The target, a bacterial DUF501 domain-containing protein: MVSEYEMKILAEQLGRLPREVRAIERYCPLGHPQVIRVYPLIGEKPFPTLFWLTCPSLIQQISRLEYQGVIEIVERLVQVDVSFRARYHKDHRTYITERWAELSEDDRRWVEAKGLRLVFMERGIGGVRDWDTVKCLHMHYAHHQARENVIGRWLDDHYAIVECQAKS

The starting design, a 71-residue minibinder: VTLAERLFRRFEERFRGLSPRQAFAFAYSIMIDFEYESDSDFGSERDIREFRRFLRRALELIEEEEERRRR

Computed backbone of the complex, before any changes:
């Protein structure tokens, strides 16, 4: 699983210890953690985000795109491009399926007993109720790097997003 | 005082003591806390608007601090 050493690196990357880390899904070209997978139930509350970015350089690059208004651009694309929207909705469904499968059998029974199953089945990436909404770009880029995500792929196609550089 | 406002205050109180890259990572990690600390109705349109406002304000403050340090 994730070693104590790797957890220490993650804490340095994020400025705090992440909760319920299950795996490091991707390392950057320099061998540092870049994407983690987390358990979607923390302290008896649903936690809708399955994948996080941890690389400070990627987080900064994505944050700058958000500051420049790219969330709004992508949301407009979701609303006007039928093919893009269909792929985006498929990403929500795939994410929901994987998030539900991440739960242990005991935790799935607990979630059902508490009446929380619908939260896990209907909330999209980032916990959104409206699947045409984009909460942030970070979650989609993390999903893209761990699996497949149309927004993350679109970002790579339109911007020069660079993984950790060997020299600079 | 909303959850987003409380989380922004946490960011504002600390970010100037961080490098710019750490400040971006810290803002992102607080975003994750927003999801964890939301009640069962998280992901509403109101919550998303408040979250986006928090993130934009945080990023603006980081960029302003970077410019200030360059002078």
């Amino acid at each position: 699983m994730v070693s104590e050493y790797e957890m220490k690196i993650l804490a340095e990357q994020l400025g705090r210890l992440p909760r319920e880390v299950r795996a490091i899904e991707r390392y950057c070209p320099l061998g540092h953690p870049q994407v983690i997978r987390v358990y979607p139930l923390i302290g008896e509350k649903p936690f809708p985000t399955l994948f996080w970015l941890t690389c400070p350089s990627l987080i900064q690059q994505i944050s700058r795109l958000e500051y420049q208004g790219v969330i709004e651009i992508v949301e407009r694309l979701v609303q006007v491009d039928v093919s893009f929207r269909a792929r985006y909705h498929k990403d929500h469904r795939t994410y929901i399926t994987e998030r539900w499968a991440e739960l242990s059998e005991d935790d799935r029974r607990w979630v059902e007993a508490k009446g929380l199953r619908l939260v896990f089945m209907e909330r999209g990436i980032g916990g959104v109720r409206d699947w045409d909404t984009v909460k942030c770009l970070h979650m989609h880029y993390a999903h893209h790097q761990a699996r497949e995500n149309v927004i993350g792929r679109w970002l790579d196609d339109h911007y020069a997003i660079v993984e950790c550089q060997a020299k600079s | 005082v909303t959850l987003a406002e409380r989380l922004f205050r946490r960011f504002e109180e600390r970010f100037r003591g961080l490098s710019p890259r750490q400040a971006f990572a810290f803002a992102y990690s607080i975003m994750i806390d927003f999801e964890y600390e939301s009640d069962s109705d998280f992901g509403s349109e109101r919550d998303i608007r408040e979250f986006r406002r928090f993130l934009r304000r945080a990023l603006e403050l980081i960029e302003e601090e970077e410019e200030r340090r360059r002078r």

The binder lays its second and third helices, and the loop between them, across a site that includes the target's hydrophobic Leu14, Phe47, Trp52 and Ile59 and positively charged Arg16, Arg129 and Lys135. Every structure and binding effect here is computed, not measured.

## Mutant 1

Problem: Binder Arg14 has no steady target contact, and Leu55 grazes target Glu66. What does R14L+L55Y do?

Solution: The pair is predicted to diminish binding and is dropped. No reliable pose emerges. Tyrosine may be too bulky here, but neither mutation is tested alone.

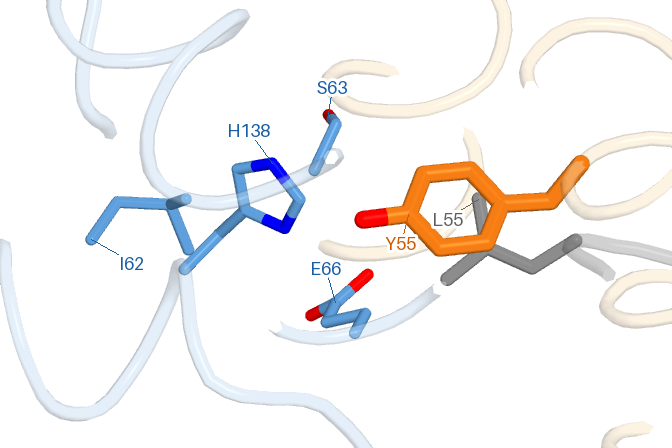
L55Y laid onto the earlier pose near target Ile62, Ser63, Glu66 and His138, with the old side chain gray, the new orange and target residues blue. The close-ups each come from a single predicted structure, whose polar contacts are dashed; the text follows the consensus of the predictions, so the two can differ.

## Mutant 2

Problem: Binder Glu63 forms a salt bridge with target Arg64 and rests against Tyr67. What follows from shortening it with E63D?

Solution: The mutant scores level with the start, so Glu63 stays. Aspartate loses Tyr67 but keeps the bridge, suggesting that charge matters more than length.

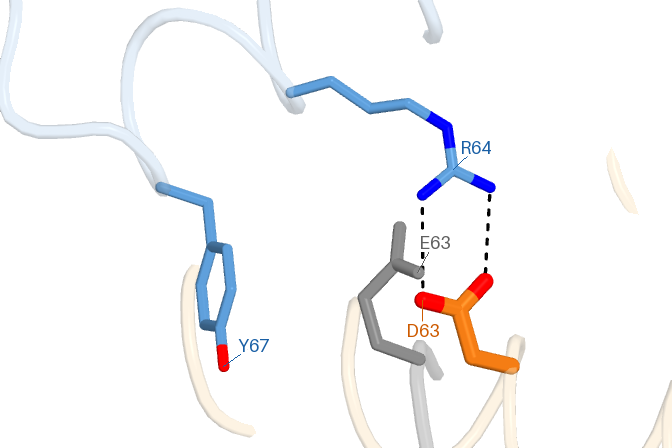
E63D beside target Arg64 and Tyr67.

## Mutant 3

Problem: Binder Arg21 touches target Ser57, while Asp41 pairs with target Arg123 and Arg129. How does R21A+D41S fare?

Solution: Predicted binding is essentially unchanged, and neither mutation is kept. Ala21 brushes target Gln60 and Ser41 meets Pro46. The lost bridges may be worth little, as is common near solvent.

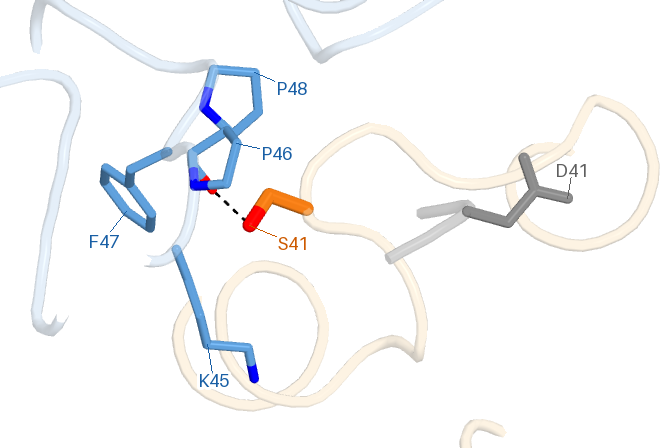
D41S near target Lys45, Pro46, Phe47 and Pro48, with the old binder laid onto the new pose.

## Mutant 4

Problem: Binder Tyr28 hydrogen-bonds to the backbone of target Leu53 and packs against Leu53, Ile59 and His138; Glu63 contacts Arg64 and Tyr67. What about Y28H+E63D?

Solution: This is a far poorer predicted binder, with no dependable pose, and is discarded. Since E63D alone is neutral, suspicion falls on the smaller ring at 28, or on the combination.

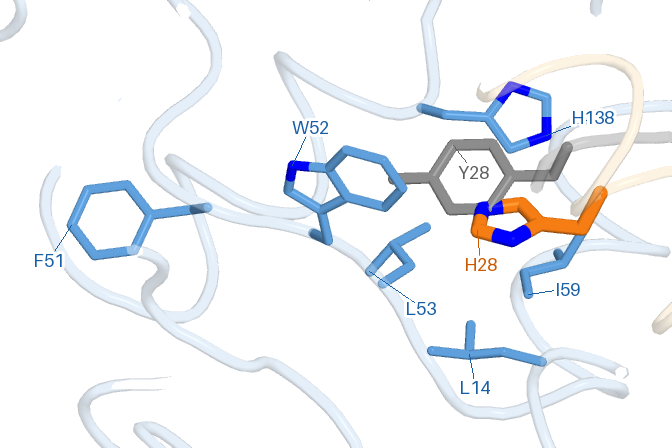
Y28H among target Leu14, Trp52, Leu53, Ile59 and His138.

## Mutant 5

Problem: Binder Ala25 only skims target Gln13, Leu14 and Ile59. What happens with the larger side chain of A25T?

Solution: The mutation is predicted to boost binding greatly, making this the best design so far. Threonine packs against target Leu14, probably filling space that alanine leaves empty.

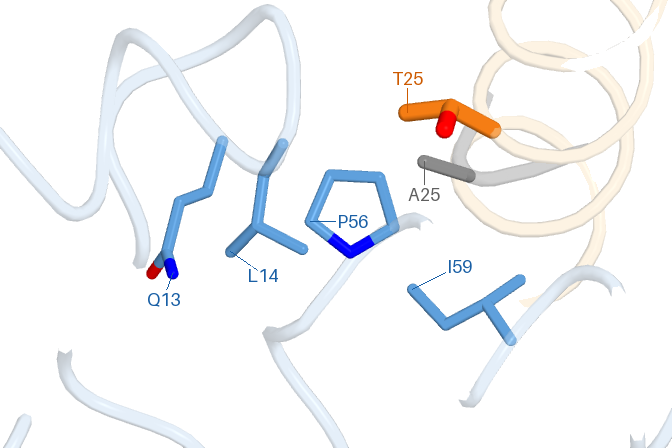
A25T beside target Gln13, Leu14, Pro56 and Ile59.

## Mutant 6

Problem: Binder Asp33 makes a salt bridge with target Arg16. What is the effect of D33S?

Solution: By the model, the mutant is much less likely to bind, so Asp33 remains. The pose becomes uncertain. Serine cannot balance arginine's charge, which suggests that this bridge anchors the second helix.

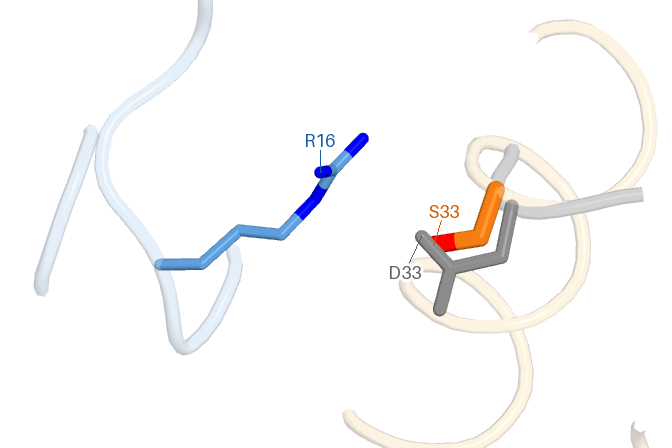
D33S facing target Arg16.

## Mutant 7

Problem: Binder Tyr28 now contacts target Leu14, Leu53, Ile59 and His138, and Ser29 hydrogen-bonds to Arg16. Where does Y28H+S29N land?

Solution: It scores above the best design so far and replaces it. His28 gives up the Leu53 hydrogen bond and sits against target Trp52, Ile59 and His138. Asn29 hydrogen-bonds to the Leu14 backbone and, through its own backbone, to Arg16. Asn29 or the earlier Thr25 may explain why histidine is now acceptable, but neither new mutation can be credited separately.

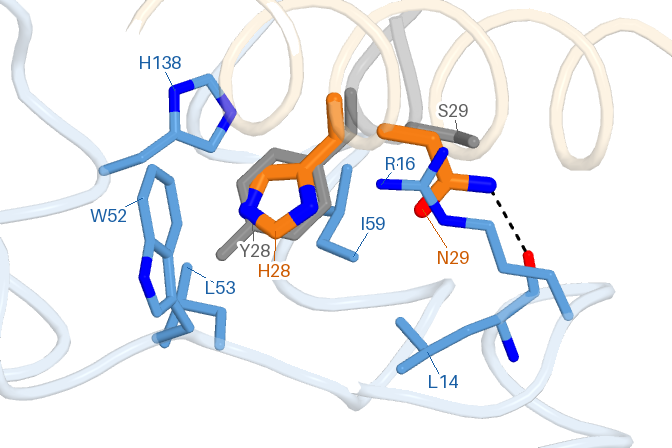
Y28H+S29N among target Leu14, Arg16, Trp52, Ile59 and His138.

## Mutant 8

Problem: Binder Tyr36 lies against target Arg19 and Ile42. How does an acid do here, in Y36E?

Solution: The mutant is a poorer predicted binder, and Tyr36 stays. Glutamate forms a salt bridge with target Arg19, touches Phe47 and makes a backbone hydrogen bond to Lys45. These apparently cannot replace the ring's packing against Ile42.

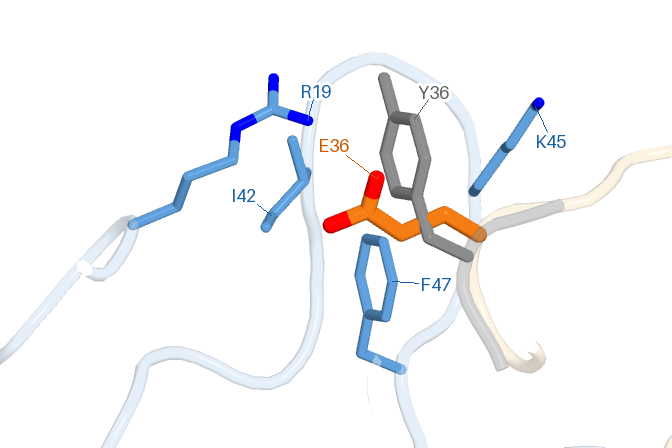
Y36E near target Arg19, Ile42, Lys45 and Phe47.

## Mutant 9

Problem: Phe42, in the binder's loop, packs widely, including against target Pro48, Val119 and Arg123. Binder Leu59 touches Ser63, Glu66 and Tyr67. What comes of F42Y+L59V?

Solution: The two designs score about alike, so the pair is not adopted. Tyr42 retains only Pro48 and a backbone hydrogen bond to Arg123, while Val59 loses Glu66. Phenylalanine's broad packing may therefore be dispensable.

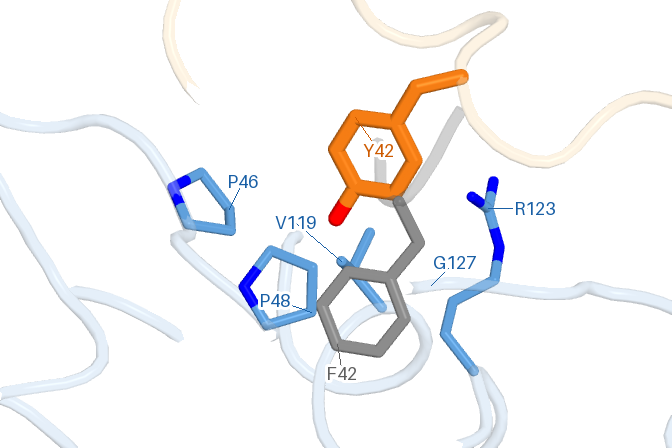
F42Y near target Pro48, Val119 and Arg123, with the old binder laid onto the new pose.

## Mutant 10

Problem: Binder Phe51 rests on target Lys135 and Cys136. What does the polar swap F51Q do?

Solution: Predicted binding holds steady, and Phe51 is retained. Glutamine leaves Cys136 but both packs against and hydrogen-bonds to Lys135, plausibly an even trade.

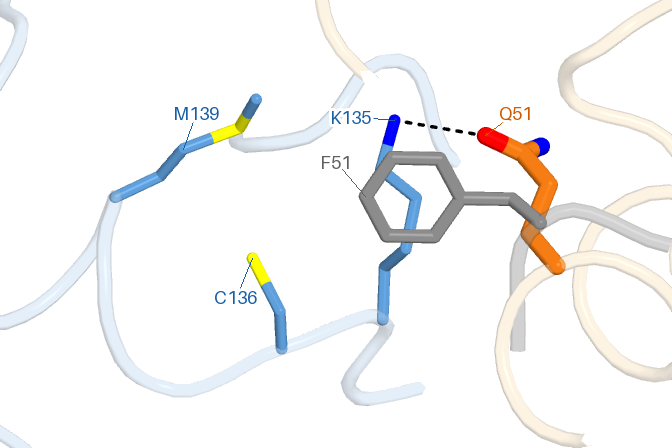
F51Q beside target Lys135, Cys136 and Met139.

## Mutant 11

Problem: Binder Glu35 pairs with target Lys135, hydrogen-bonds to Thr49's side chain and backbone, and touches Phe47, Pro48 and Trp52. How does E35M compare?

Solution: It scores far below the best design so far and is rejected. Methionine packs against Trp52 and Lys135 but makes none of the polar bonds. This enclosed spot seems to need a carboxylate.

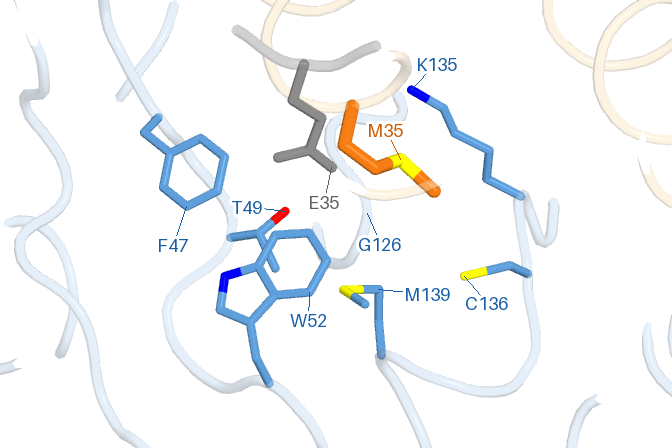
E35M among target Phe47, Thr49, Trp52 and Lys135.

## Mutant 12

Problem: Binder Phe51 still lies on target Lys135 and Cys136. What does adding a hydroxyl through F51Y do?

Solution: The model finds this mutant less likely to bind, and it is set aside. Tyrosine keeps Lys135 and loses Cys136, as glutamine does, but perhaps suffers because it gains no hydrogen bond in return.

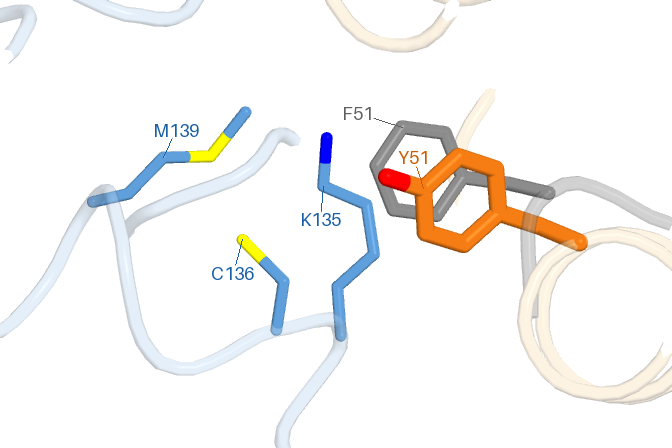
F51Y beside target Lys135, Cys136 and Met139.

## Mutant 13

Problem: Binder Leu55 lightly touches target Glu66, Ile71 and Cys136. What should we expect from its isomer, in L55I?

Solution: The swap is predicted to diminish binding sharply, so Leu55 stays. Isoleucine grazes only Glu66. Such faint contacts hardly explain the drop; branching near the backbone may disturb how the third helix sits.

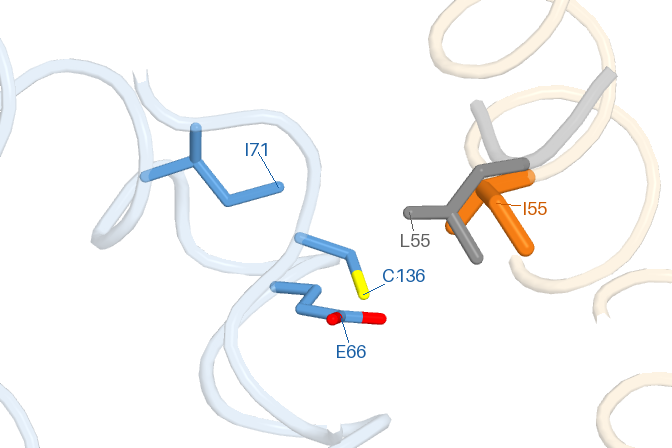
L55I near target Glu66, Ile71 and Cys136.

## Mutant 14

Problem: Binder Thr25 packs against target Leu14, and Glu35 bonds to Thr49 and Lys135. What results from T25I+E35Q?

Solution: The result is a much poorer predicted binder and is not kept. Ile25 adds contacts with target Pro56 and Ile59. Gln35 keeps Trp52 and one Thr49 hydrogen bond but loses the salt bridge. Given E35M, the missing charge is the likelier cause, though Ile25 could contribute.

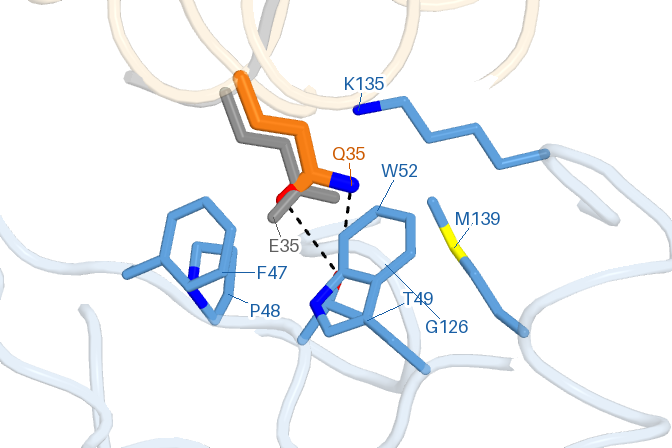
E35Q among target Phe47, Thr49, Trp52 and Lys135.

## Mutant 15

Problem: Binder Phe42 spreads over target residues including Pro46, Pro48, Val119 and Phe120, and its backbone hydrogen-bonds to Arg123. What does F42L do?

Solution: Leucine is predicted to boost binding and joins the best design so far. It packs only against Pro48, but its backbone and that of binder Ser40 now hydrogen-bond to target Arg129. A smaller side chain may let the loop settle more favorably.

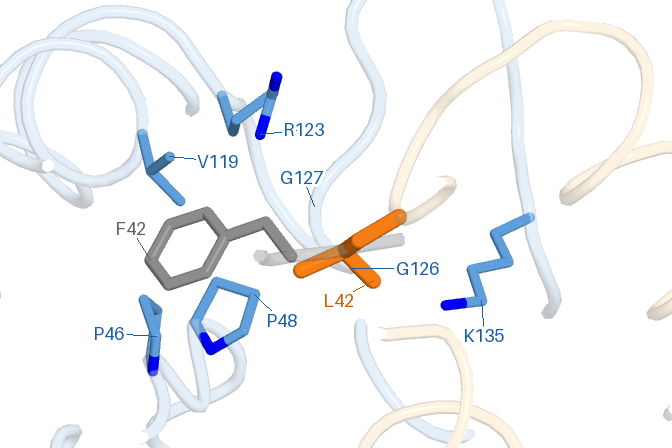
F42L near target Pro46, Pro48, Val119 and Arg123.

## Mutant 16

Problem: Binder Arg21 now lies along target Pro56, Ser57 and Gln60, hydrogen-bonding to Gln60. How does R21I fare?

Solution: The mutant scores far below the best design so far and is dropped, with no trustworthy pose. Alanine was tolerated here alongside D41S in an earlier background, so the trouble may be isoleucine's branched, greasy bulk on a largely polar patch.

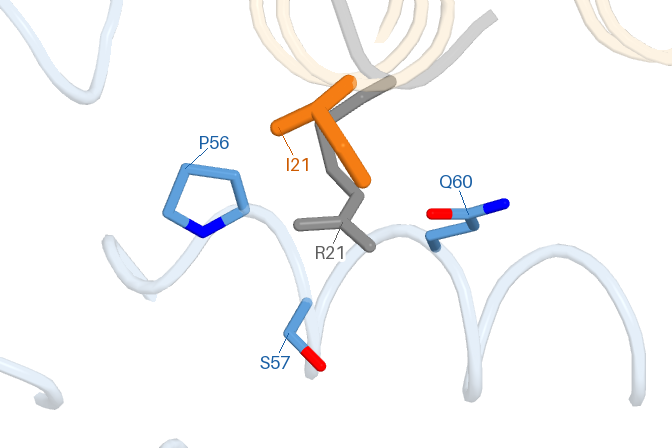
R21I beside target Pro56, Ser57 and Gln60.

## The final design

The best design overall is mutant 15, carrying A25T+Y28H+S29N+F42L, a far better predicted binder than the start: VTLAERLFRRFEERFRGLSPRQAFTFAHNIMIDFEYESDSDLGSERDIREFRRFLRRALELIEEEEERRRR

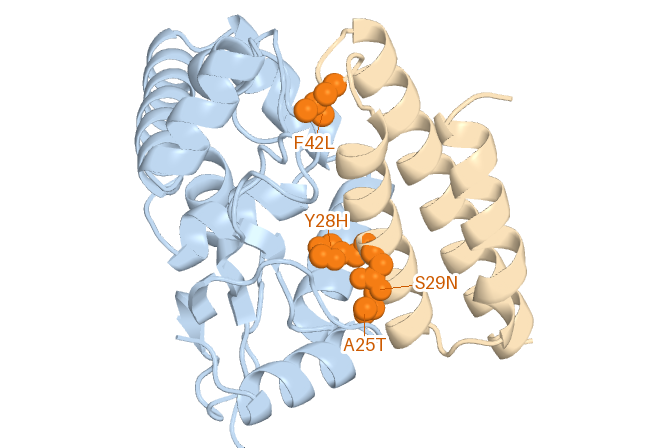
The final complex, with the target pale blue, the binder pale orange and side chains that differ from the start as orange spheres.

## What the target wants

The predictions favor two acids on the binder's second helix: Asp33 facing target Arg16, and Glu35 engaging target Thr49 and Lys135. Around them, they favor Thr25 against target Leu14, the ring of Tyr36 over target Arg19 and Ile42, and His28 together with Asn29 once Thr25 is present. In the loop, leucine at 42 is preferred to phenylalanine.

On the binder's third helix, the model favors keeping Leu55. Position 51 accepts phenylalanine or glutamine against target Lys135, and position 63 takes either acid opposite target Arg64.

The predictions argue against removing the charge at 33 or 35, and against glutamate at 36, tyrosine at 51 and isoleucine at 21 or 55. Extra contacts are an unreliable guide: Glu36 gains a salt bridge yet scores lower, while Leu42 touches less of the target and scores higher.